The binder covers a surface where the edge of a β-strand runs beside a helix rich in leucine and isoleucine, on a DUF4391 domain-containing protein from Fusobacterium perfoetens. The structures are models, and every verdict on binding comes from computation rather than experiment.

Target sequence: REKGKENTISKLLHQLIPKGTILILEYGDEILISVARKKIGSERVTLEEIYNSSWIGKESDKLKELDYTGLNPTNMKILYDNLIQKIRVINLSKDLEAGKSVESDRVDVLENLNREIEELKTMRKKETQINRVTQIQSELLKKIKERESLMGR

Starting binder, a 65-residue minibinder: DEEEEEEAVLRILRENGGAVHIELRFGGVIIRIIQPYNNERDLRRLLRIMRRIKRIFRRIFRRRR

This is the structural model for those sequences.
């Protein structure tokens, strides 16, 4: 099975296709939806971020929430951005109770917090001085608390 | 052998509103691509890119010869 290759496939396709593209990967009775944010530079388009859903059963209610069939109107840019946002919300909400999701206006803050938390974890792992480890751990706990406050509202 | 059942088949469906749906199939994987285009030049460029992608995928999935 090629499940381990969906990231390779999506990255290659998003890198080779210069415009924004909706990729729908199908394997058996599951699909994965992939979208990407790109930066248009003076010489070339740079791939900034790939947003992949999990593998979703074709009969799943999660697929109905990602109604990409509504991407048929002439306003593809707005619909593409909405799809990115929906995938981001689903990915941030994966540990919440069924039927619950983070609020859409908190996605940017939560993604920034996740990035900061990962950076702090990396710094903590590399730090050798105990007083600095304690300072990093205190900041890490503060960020984790802030993240929990924003989830589930 | 099987003549190359990796059949990277390109199917193009135009949508009213300037979007095209492209389907790439090979092995047990189906990849659907939804891409807006503004003019025929953009569409031709996209098709050249898709043919290049088809060649690359044949090489990746042909690792069994």
């Amino acid at each position: 099975r090629e499940k381990g290759k969906e990231n390779t496939i999506s990255k290659l396709l998003h890198q080779l296709i210069p415009k924004g593209t909706i990729l729908i990967l199908e394997y058996g009775d599951e699909i994965l939806i992939s979208v990407a944010r790109k930066k248009i530079g003076s010489e070339r388009v740079t791939l900034e971020e790939i947003y992949n859903s999990s593998w979703i059963g074709k009969e799943s209610d999660k697929l109905k929430e990602l109604d990409y069939t509504g991407l048929n109107p002439t306003n593809m840019k707005i619909l593409y951005d909405n799809l990115i946002q929906k995938i981001r919300v689903i990915n941030l909400s994966k540990d919440l109770e069924a039927g619950k999701s983070v609020e859409s206006d908190r996605v940017d803050v939560l993604e920034n917090l996740n990035r900061e938390i990962e950076e702090l974890k990396t710094m903590r792992k590399k730090e050798t001085q105990i007083n600095r480890v304690t300072q990093i751990q205190s900041e890490l706990l503060k960020k984790i608390k802030e993240r929990e406050s924003l989830m589930g509202r | 052998d099987e003549e190359e059942e990796e059949e990277a088949v390109l199917r193009i469906l135009r949508e009213n509103g300037g979007a095209v749906h492209i389907e790439l199939r090979f092995g047990g994987v189906i990849i659907r691509i939804i891409q807006p285009y503004n003019n025929e030049r953009d569409l031709r460029r996209l098709l050249r890119i898709m043919r290049r992608i088809k060649r690359i995928f044949r090489r990746i999935f042909r690792r069994r010869r």

The binder's Ile30, Arg32 and Ile34 pair backbone to backbone with target Glu26, Ile24 and Ile22. Its helix lays Ile49, Ile53 and Phe57 along the target's nonpolar stretch from Ile9 to Pro18, and its Asp42 forms a salt bridge with target Lys19. Each candidate carries mutations in the binder and is compared with the running best, initially this design.

We begin with Ala19 to Val, at a strand position with no steady hold on the target. This variant is predicted to leave the binder better able to bind, and it becomes the running best. Val19 brushes target Leu71 and Asn72. Such light contact explains little, though a β-branched side chain may also steady the binder's strand.

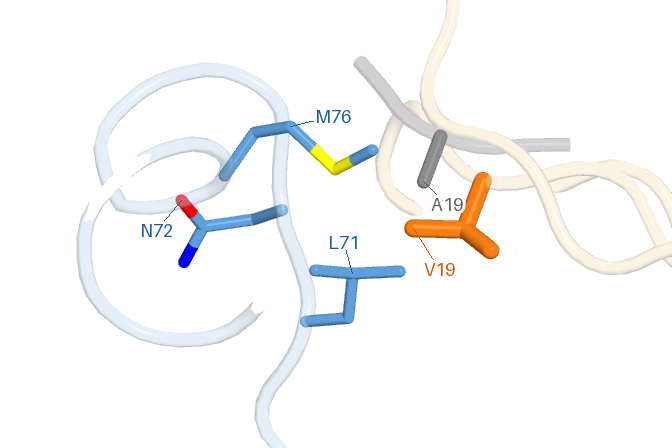
Ala19 to Val near target Leu71, Asn72 and Met76, with the old side chain gray, the new one orange and the target's residues blue. Each close-up shows one of several predicted models, with close polar atoms joined by dashes; some don't hold up in repeat predictions, and the text doesn't count them.

Next come Ile30 to Val and Ile34 to Lys. Both isoleucines pair with the target strand, the first resting against target Glu26 and the second against Ile24 and Tyr68. My guess from the models is that the pair weakens binding, so it is dropped. Val30 keeps only its backbone bond, while Lys34 loses the pairing and merely grazes the target. A charge probably suits that nonpolar patch poorly, but either mutation could contribute.

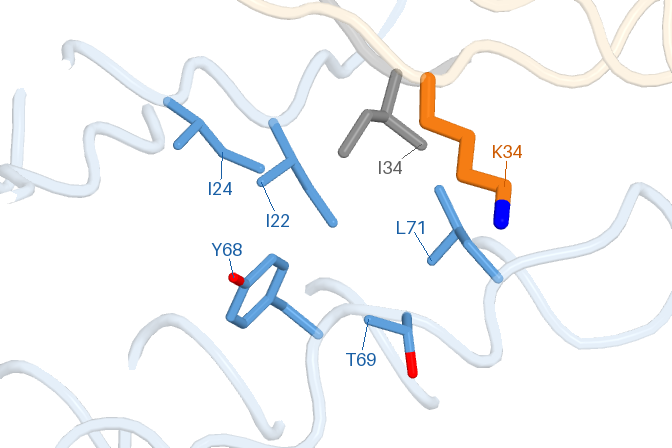
Ile34 to Lys, with target Ile22, Ile24, Tyr68, Thr69 and Leu71.

Asn38 to Thr alters a loop residue skimming target Lys19 and Pro73, and Phe61 to Leu a helix residue lying against target Lys5. Put simply, the binder is predicted to stick much as before, and neither is kept. Thr38 still skims Lys19 and Leu61 has no lasting contact, suggesting that these peripheral contacts carry little weight.

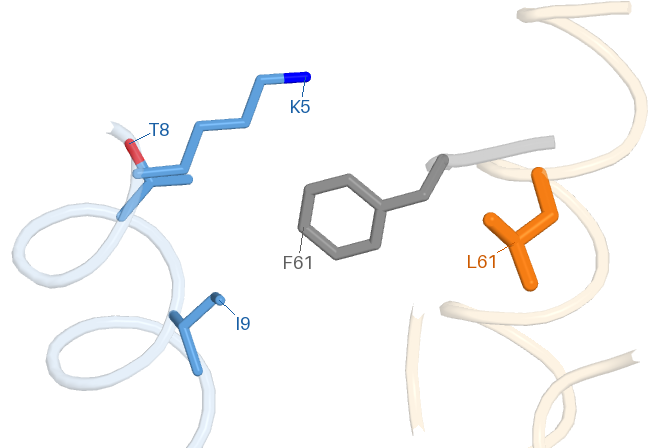
Phe61 to Leu beside target Lys5, Thr8 and Ile9.

The next candidate combines Gly28 to Pro, Leu46 to Ala and Phe57 to Met. Gly28 lightly touches target Glu26 and Tyr27, Leu46 grazes target Ile17, and Phe57 covers target Ile9, Leu12 and Leu13. The modelled complex shows impaired binding, and the running best stands. Pro28 meets Tyr27, but Ala46 loses touch and Met57 retains only Ile9. Thinner cover of the target helix is a plausible cause.

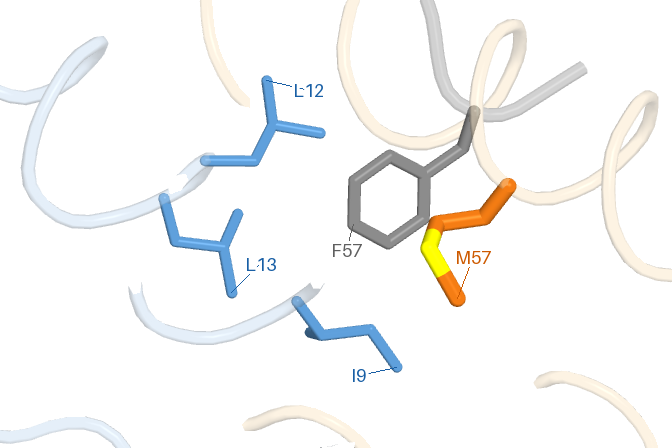
Phe57 to Met, with target Ile9, Leu12 and Leu13.

Now take Gly18 to Ala, Ile30 to Val and Arg32 to Phe. The glycine sits in a loop by target Pro73, and the other two pair with target Glu26 and Ile24. Computed against the running best, the outcome is strongly negative, and all three are discarded. The model cannot place the binder reliably, so there are no contacts to interpret.

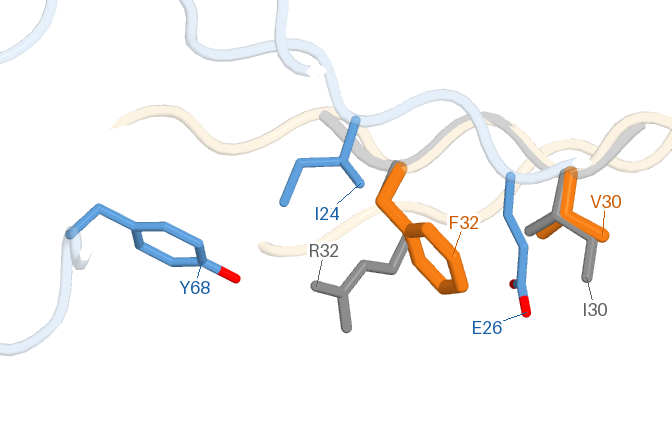
Arg32 to Phe and Ile30 to Val, with target Ile24, Glu26 and Tyr68.

Arg32 to Asn comes with Ile60 to Tyr. At this stage Arg32 offers just its backbone bond to target Ile24, and Ile60, on the helix, has no regular partner. The target is expected to be bound better than by the running best, and both are carried forward. Asn32 keeps the pairing, nestles against Ile24, and adds hydrogen bonds to that residue's backbone and to target Glu26. Tyr60 reaches target Thr8. A short polar side chain seems well matched to the strand edge, although the credit cannot be divided.

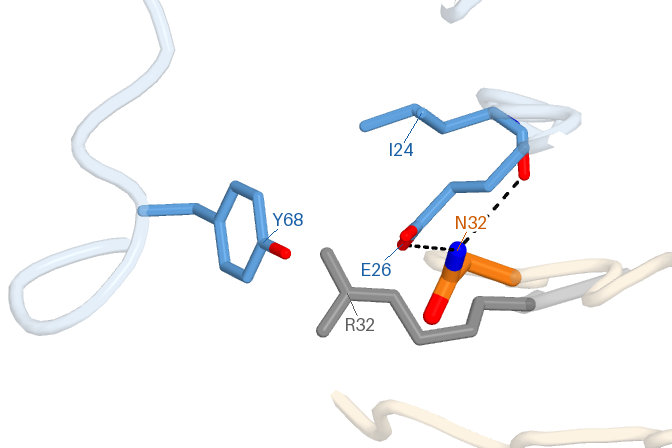
Arg32 to Asn near target Ile24, Glu26 and Tyr68.

Gly17 to Val, Gly18 to Leu and Asn32 to Met replace the loop glycines near target Asn72 and Pro73 along with that hydrogen-bonding asparagine. This variant is predicted to be far less able to bind and is set aside. Again no trustworthy pose emerges. Both such candidates replace Gly18 and make position 32 hydrophobic, so a strained loop, a lost polar side chain or both could be responsible.

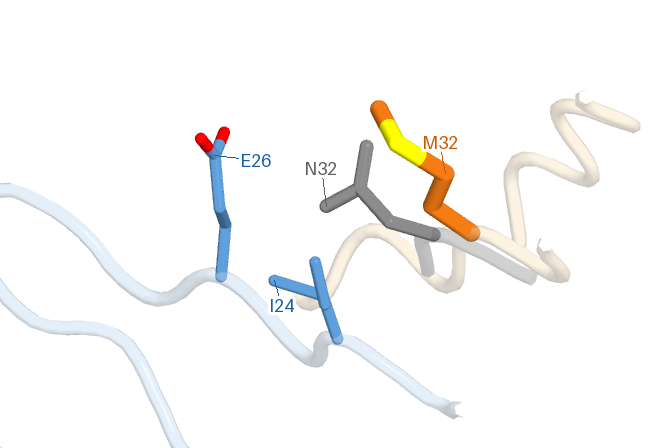
Asn32 to Met, with target Ile24 and Glu26.

Leu46 to Arg changes a helix residue that now leans on target Ile17. My guess, going by the prediction, is that it weakens binding, and leucine stays. Arg46 lies against target Lys19, probably trading a nonpolar contact for repulsion between positive charges.

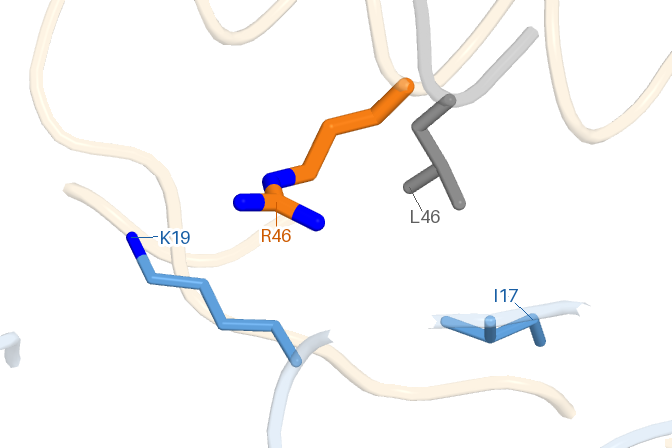
Leu46 to Arg beside target Ile17 and Lys19.

Then come Asn32 to His, Ile33 to Val and Tyr60 to Trp. Asn32 bonds to target Ile24 and Glu26, Ile33 contacts target Leu13, Thr21 and Leu23, and Tyr60 meets target Thr8. Put simply, predicted binding is about as tight as before, so the running best remains. His32 preserves the pairing and the Glu26 bond, Val33 keeps only Leu23, and Trp60 adds target Leu12. Small gains and losses may cancel.

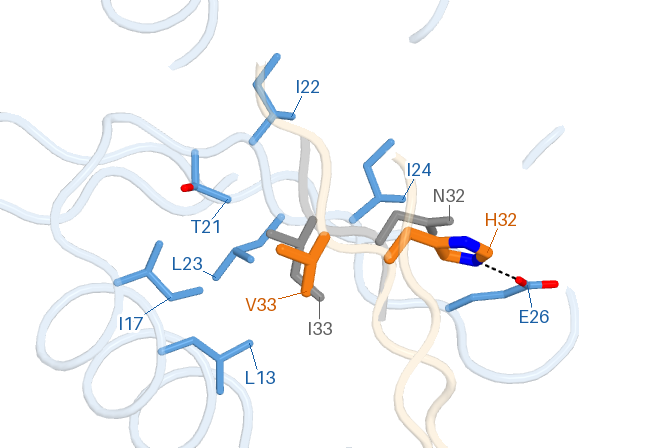
Asn32 to His and Ile33 to Val, with target Leu13, Thr21, Leu23, Ile24 and Glu26.

Asp42 to Ala and Phe57 to Val change the salt-bridge partner of target Lys19 and the ring over target Ile9, Leu12 and Leu13. The computed complex shows impaired binding, and neither is retained. Ala42 makes no stable contact, and Val57 hardly reaches Leu12. Either loss could matter, though this echoes the earlier candidate that gave up the ring.

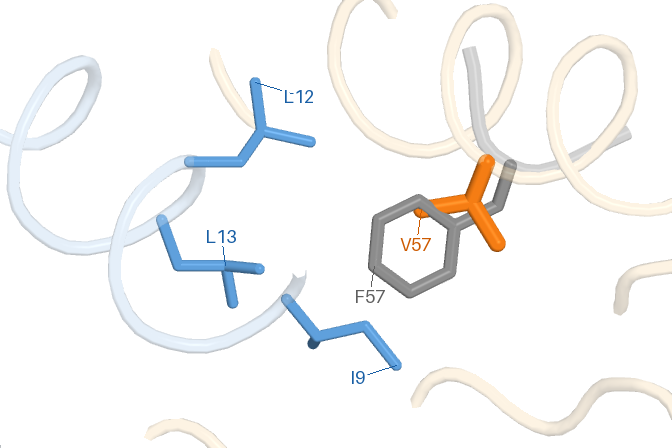
Phe57 to Val, with target Ile9, Leu12 and Leu13.

Ile53 to Met acts on the helix residue seated among target Leu13, Leu16 and Ile17. Against the running best, the computed outcome is strongly negative, so isoleucine stays. Met53 shifts toward target Leu12 and away from Ile17, while binder Ile49 loses target Pro18. The contacts alone hardly explain so large a drop, but I suspect the site needs isoleucine's compact, branched shape.

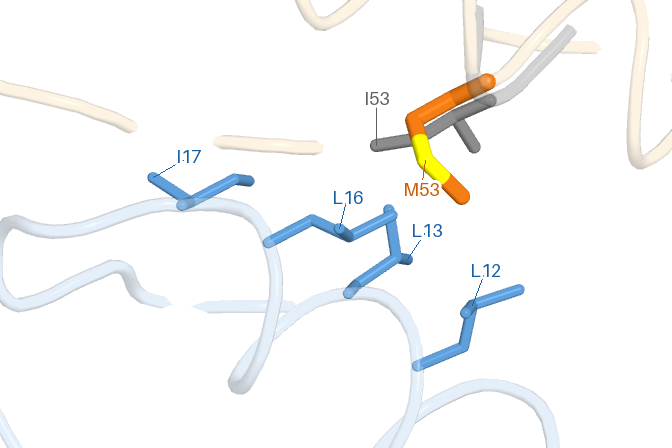
Ile53 to Met among target Leu12, Leu13, Leu16 and Ile17.

Ile33 to Trp changes the strand residue facing target Leu13, Thr21 and Leu23. The target is expected to be bound far worse than by the running best, and the mutation is dropped. Trp33 contacts target Ile17 and Leu23, while binder Leu46 and Ile49 lose target Ile17 and Leu16, respectively. Since valine seemed tolerable here, the bulky ring probably crowds the binder's helix out of position.

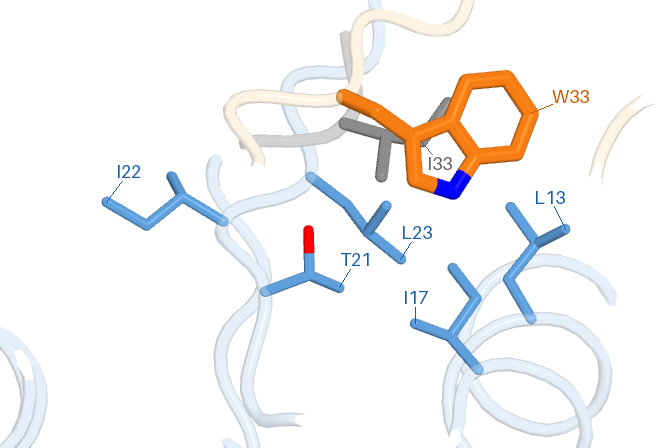
Ile33 to Trp, with target Leu13, Ile17, Thr21 and Leu23.

Next are Asn16 to Arg, Val29 to Leu and Gln35 to Ile. Asn16 has no consistent contact, while at opposite ends of the pairing strand Val29 grazes target Glu26 and Tyr27 and Gln35 rests on target Lys19. This variant is predicted to bind better and becomes the running best. Leu29 settles against target Leu25 and Tyr27, Ile35 adds target Ile17, and Arg16 just reaches target Leu71. Extra nonpolar contact at the strand's ends is the likeliest reason, though no mutation is isolated.

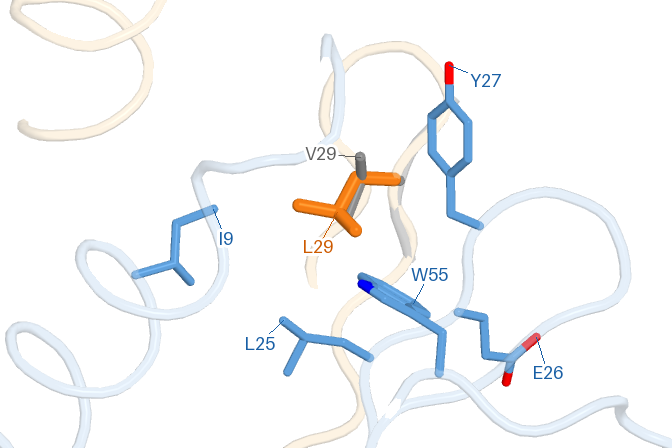
Val29 to Leu, with target Ile9, Leu25, Tyr27 and Trp55.

Asn32 to His now appears alone, at the residue bonded to target Ile24 and Glu26. My guess from the modelling is that binding is essentially unchanged, and asparagine stays. Histidine gives up the extra bond to the Ile24 backbone but keeps the pairing and the Glu26 bond, which apparently suffice.

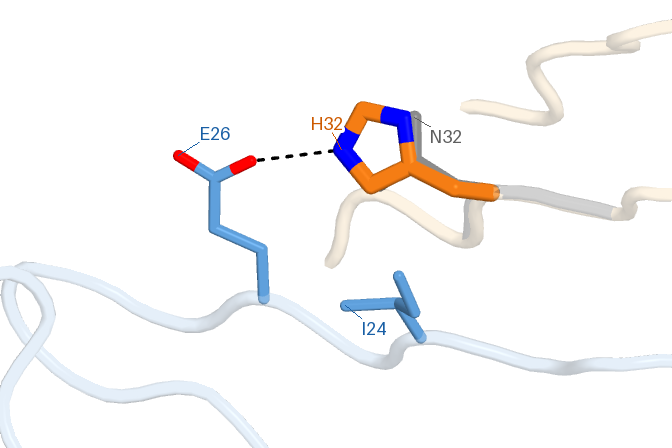
Asn32 to His beside target Ile24 and Glu26.

Gly17 to Arg and Tyr37 to Asn alter loop residues that lightly touch the target, the first at Leu71 through Pro73 and the second at Lys19 and Pro73. Put simply, the binder is predicted to stick less tightly, and both are dropped. The new side chains remain marginal, but binder Pro36 and Leu46 lose contacts around target Pro18 and Lys19. The loops may help position their neighbors.

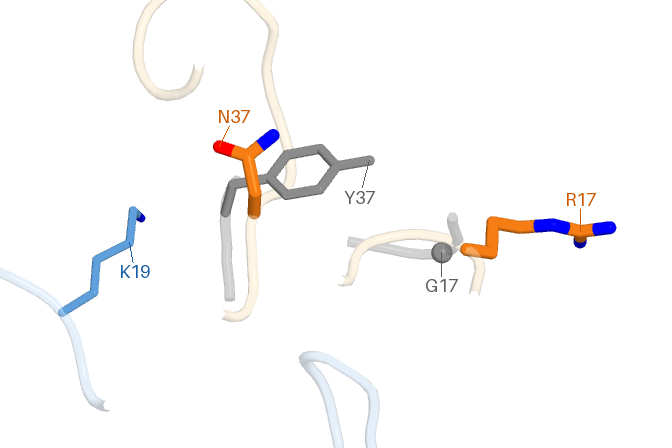
Gly17 to Arg and Tyr37 to Asn, with target Lys19.

Leu29 to Tyr, Ile31 to Leu and Phe61 to Leu come together. On the target, Leu29 contacts Leu25 and Tyr27, Ile31 contacts Leu13 and Leu25, and Phe61 contacts Lys5, Thr8 and Ile9. The modelled complex shows about the same binding, so none is adopted. Tyr29 hydrogen-bonds to the backbone of target Glu2 and Lys5 and reaches target Trp55, Leu31 exchanges Leu13 for Ile9, and Leu61 disengages. The gains may simply offset the losses.

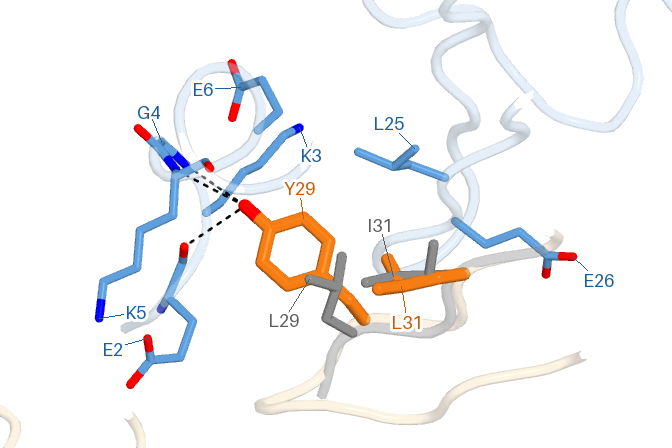
Leu29 to Tyr and Ile31 to Leu, with target Glu2, Lys5, Leu25 and Glu26.

Gly28 to Tyr changes the loop residue skirting target Glu26 through Gly28. Computed against the running best, the outcome is flat, and glycine remains. The new ring lies against target Tyr27, but contact at this rim seems to add little.

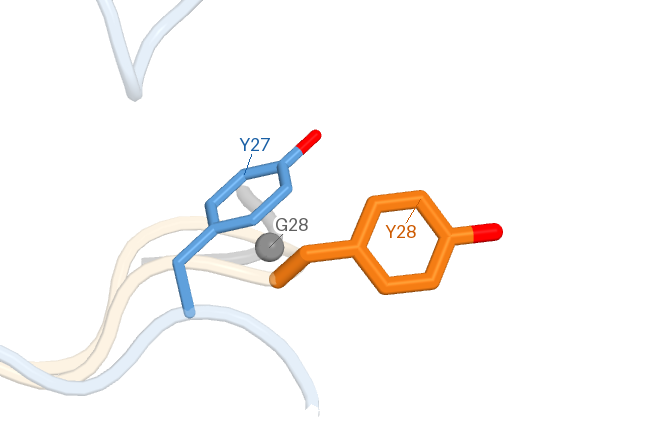
Gly28 to Tyr beside target Tyr27.

Arg45 to Lys alters a helix residue resting on target Pro18. The target is expected to be bound about as well as by the running best, which stays in place. Lys45 and binder Leu46 both lose Pro18, so those contacts appear dispensable.

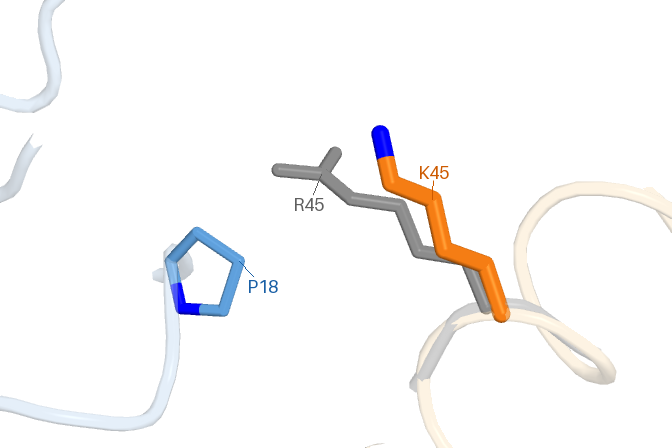
Arg45 to Lys near target Pro18.

The best design overall carries Asn16 to Arg, Ala19 to Val, Val29 to Leu, Arg32 to Asn, Gln35 to Ile and Ile60 to Tyr. It has a confidently modelled interface and is predicted to bind far better than the start.

Final binder: DEEEEEEAVLRILRERGGVVHIELRFGGLIINIIIPYNNERDLRRLLRIMRRIKRIFRRYFRRRR

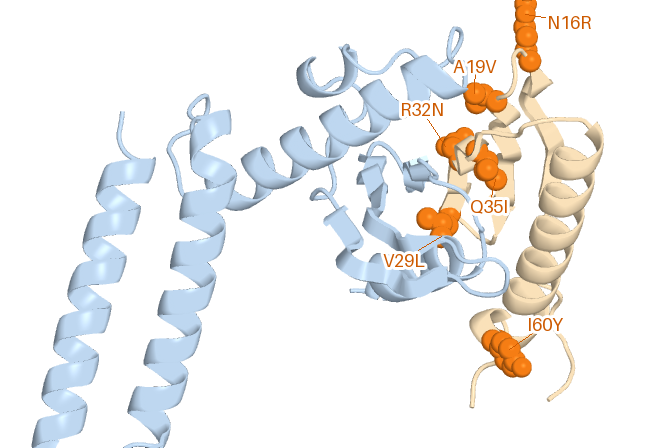
The final complex, with the target pale blue, the binder pale orange and side chains that differ from the start as orange spheres.

For this target, the predictions favor a binder strand that pairs through positions 30, 32 and 34 with target Glu26, Ile24 and Ile22. They favor isoleucine at 30 and 34, and between them a modest polar residue, Asn or His, that bonds to Glu26. Medium-sized nonpolar side chains suit binder positions 29, 31, 33 and 35, with valine at 19 near target Leu71. On the binder's helix, the models prefer Ile53 against target Leu13, Leu16 and Ile17, and probably Phe57 over target Ile9 and Asp42 opposite target Lys19. Binder positions 28, 45 and 61 look more forgiving.

The clearest things to avoid are tryptophan at 33, methionine at 53 and arginine at 46, close to target Lys19. On evidence from combined mutations only, the predictions also argue against lysine at 34, a hydrophobic residue at 32 and replacing the glycines at 17 and 18.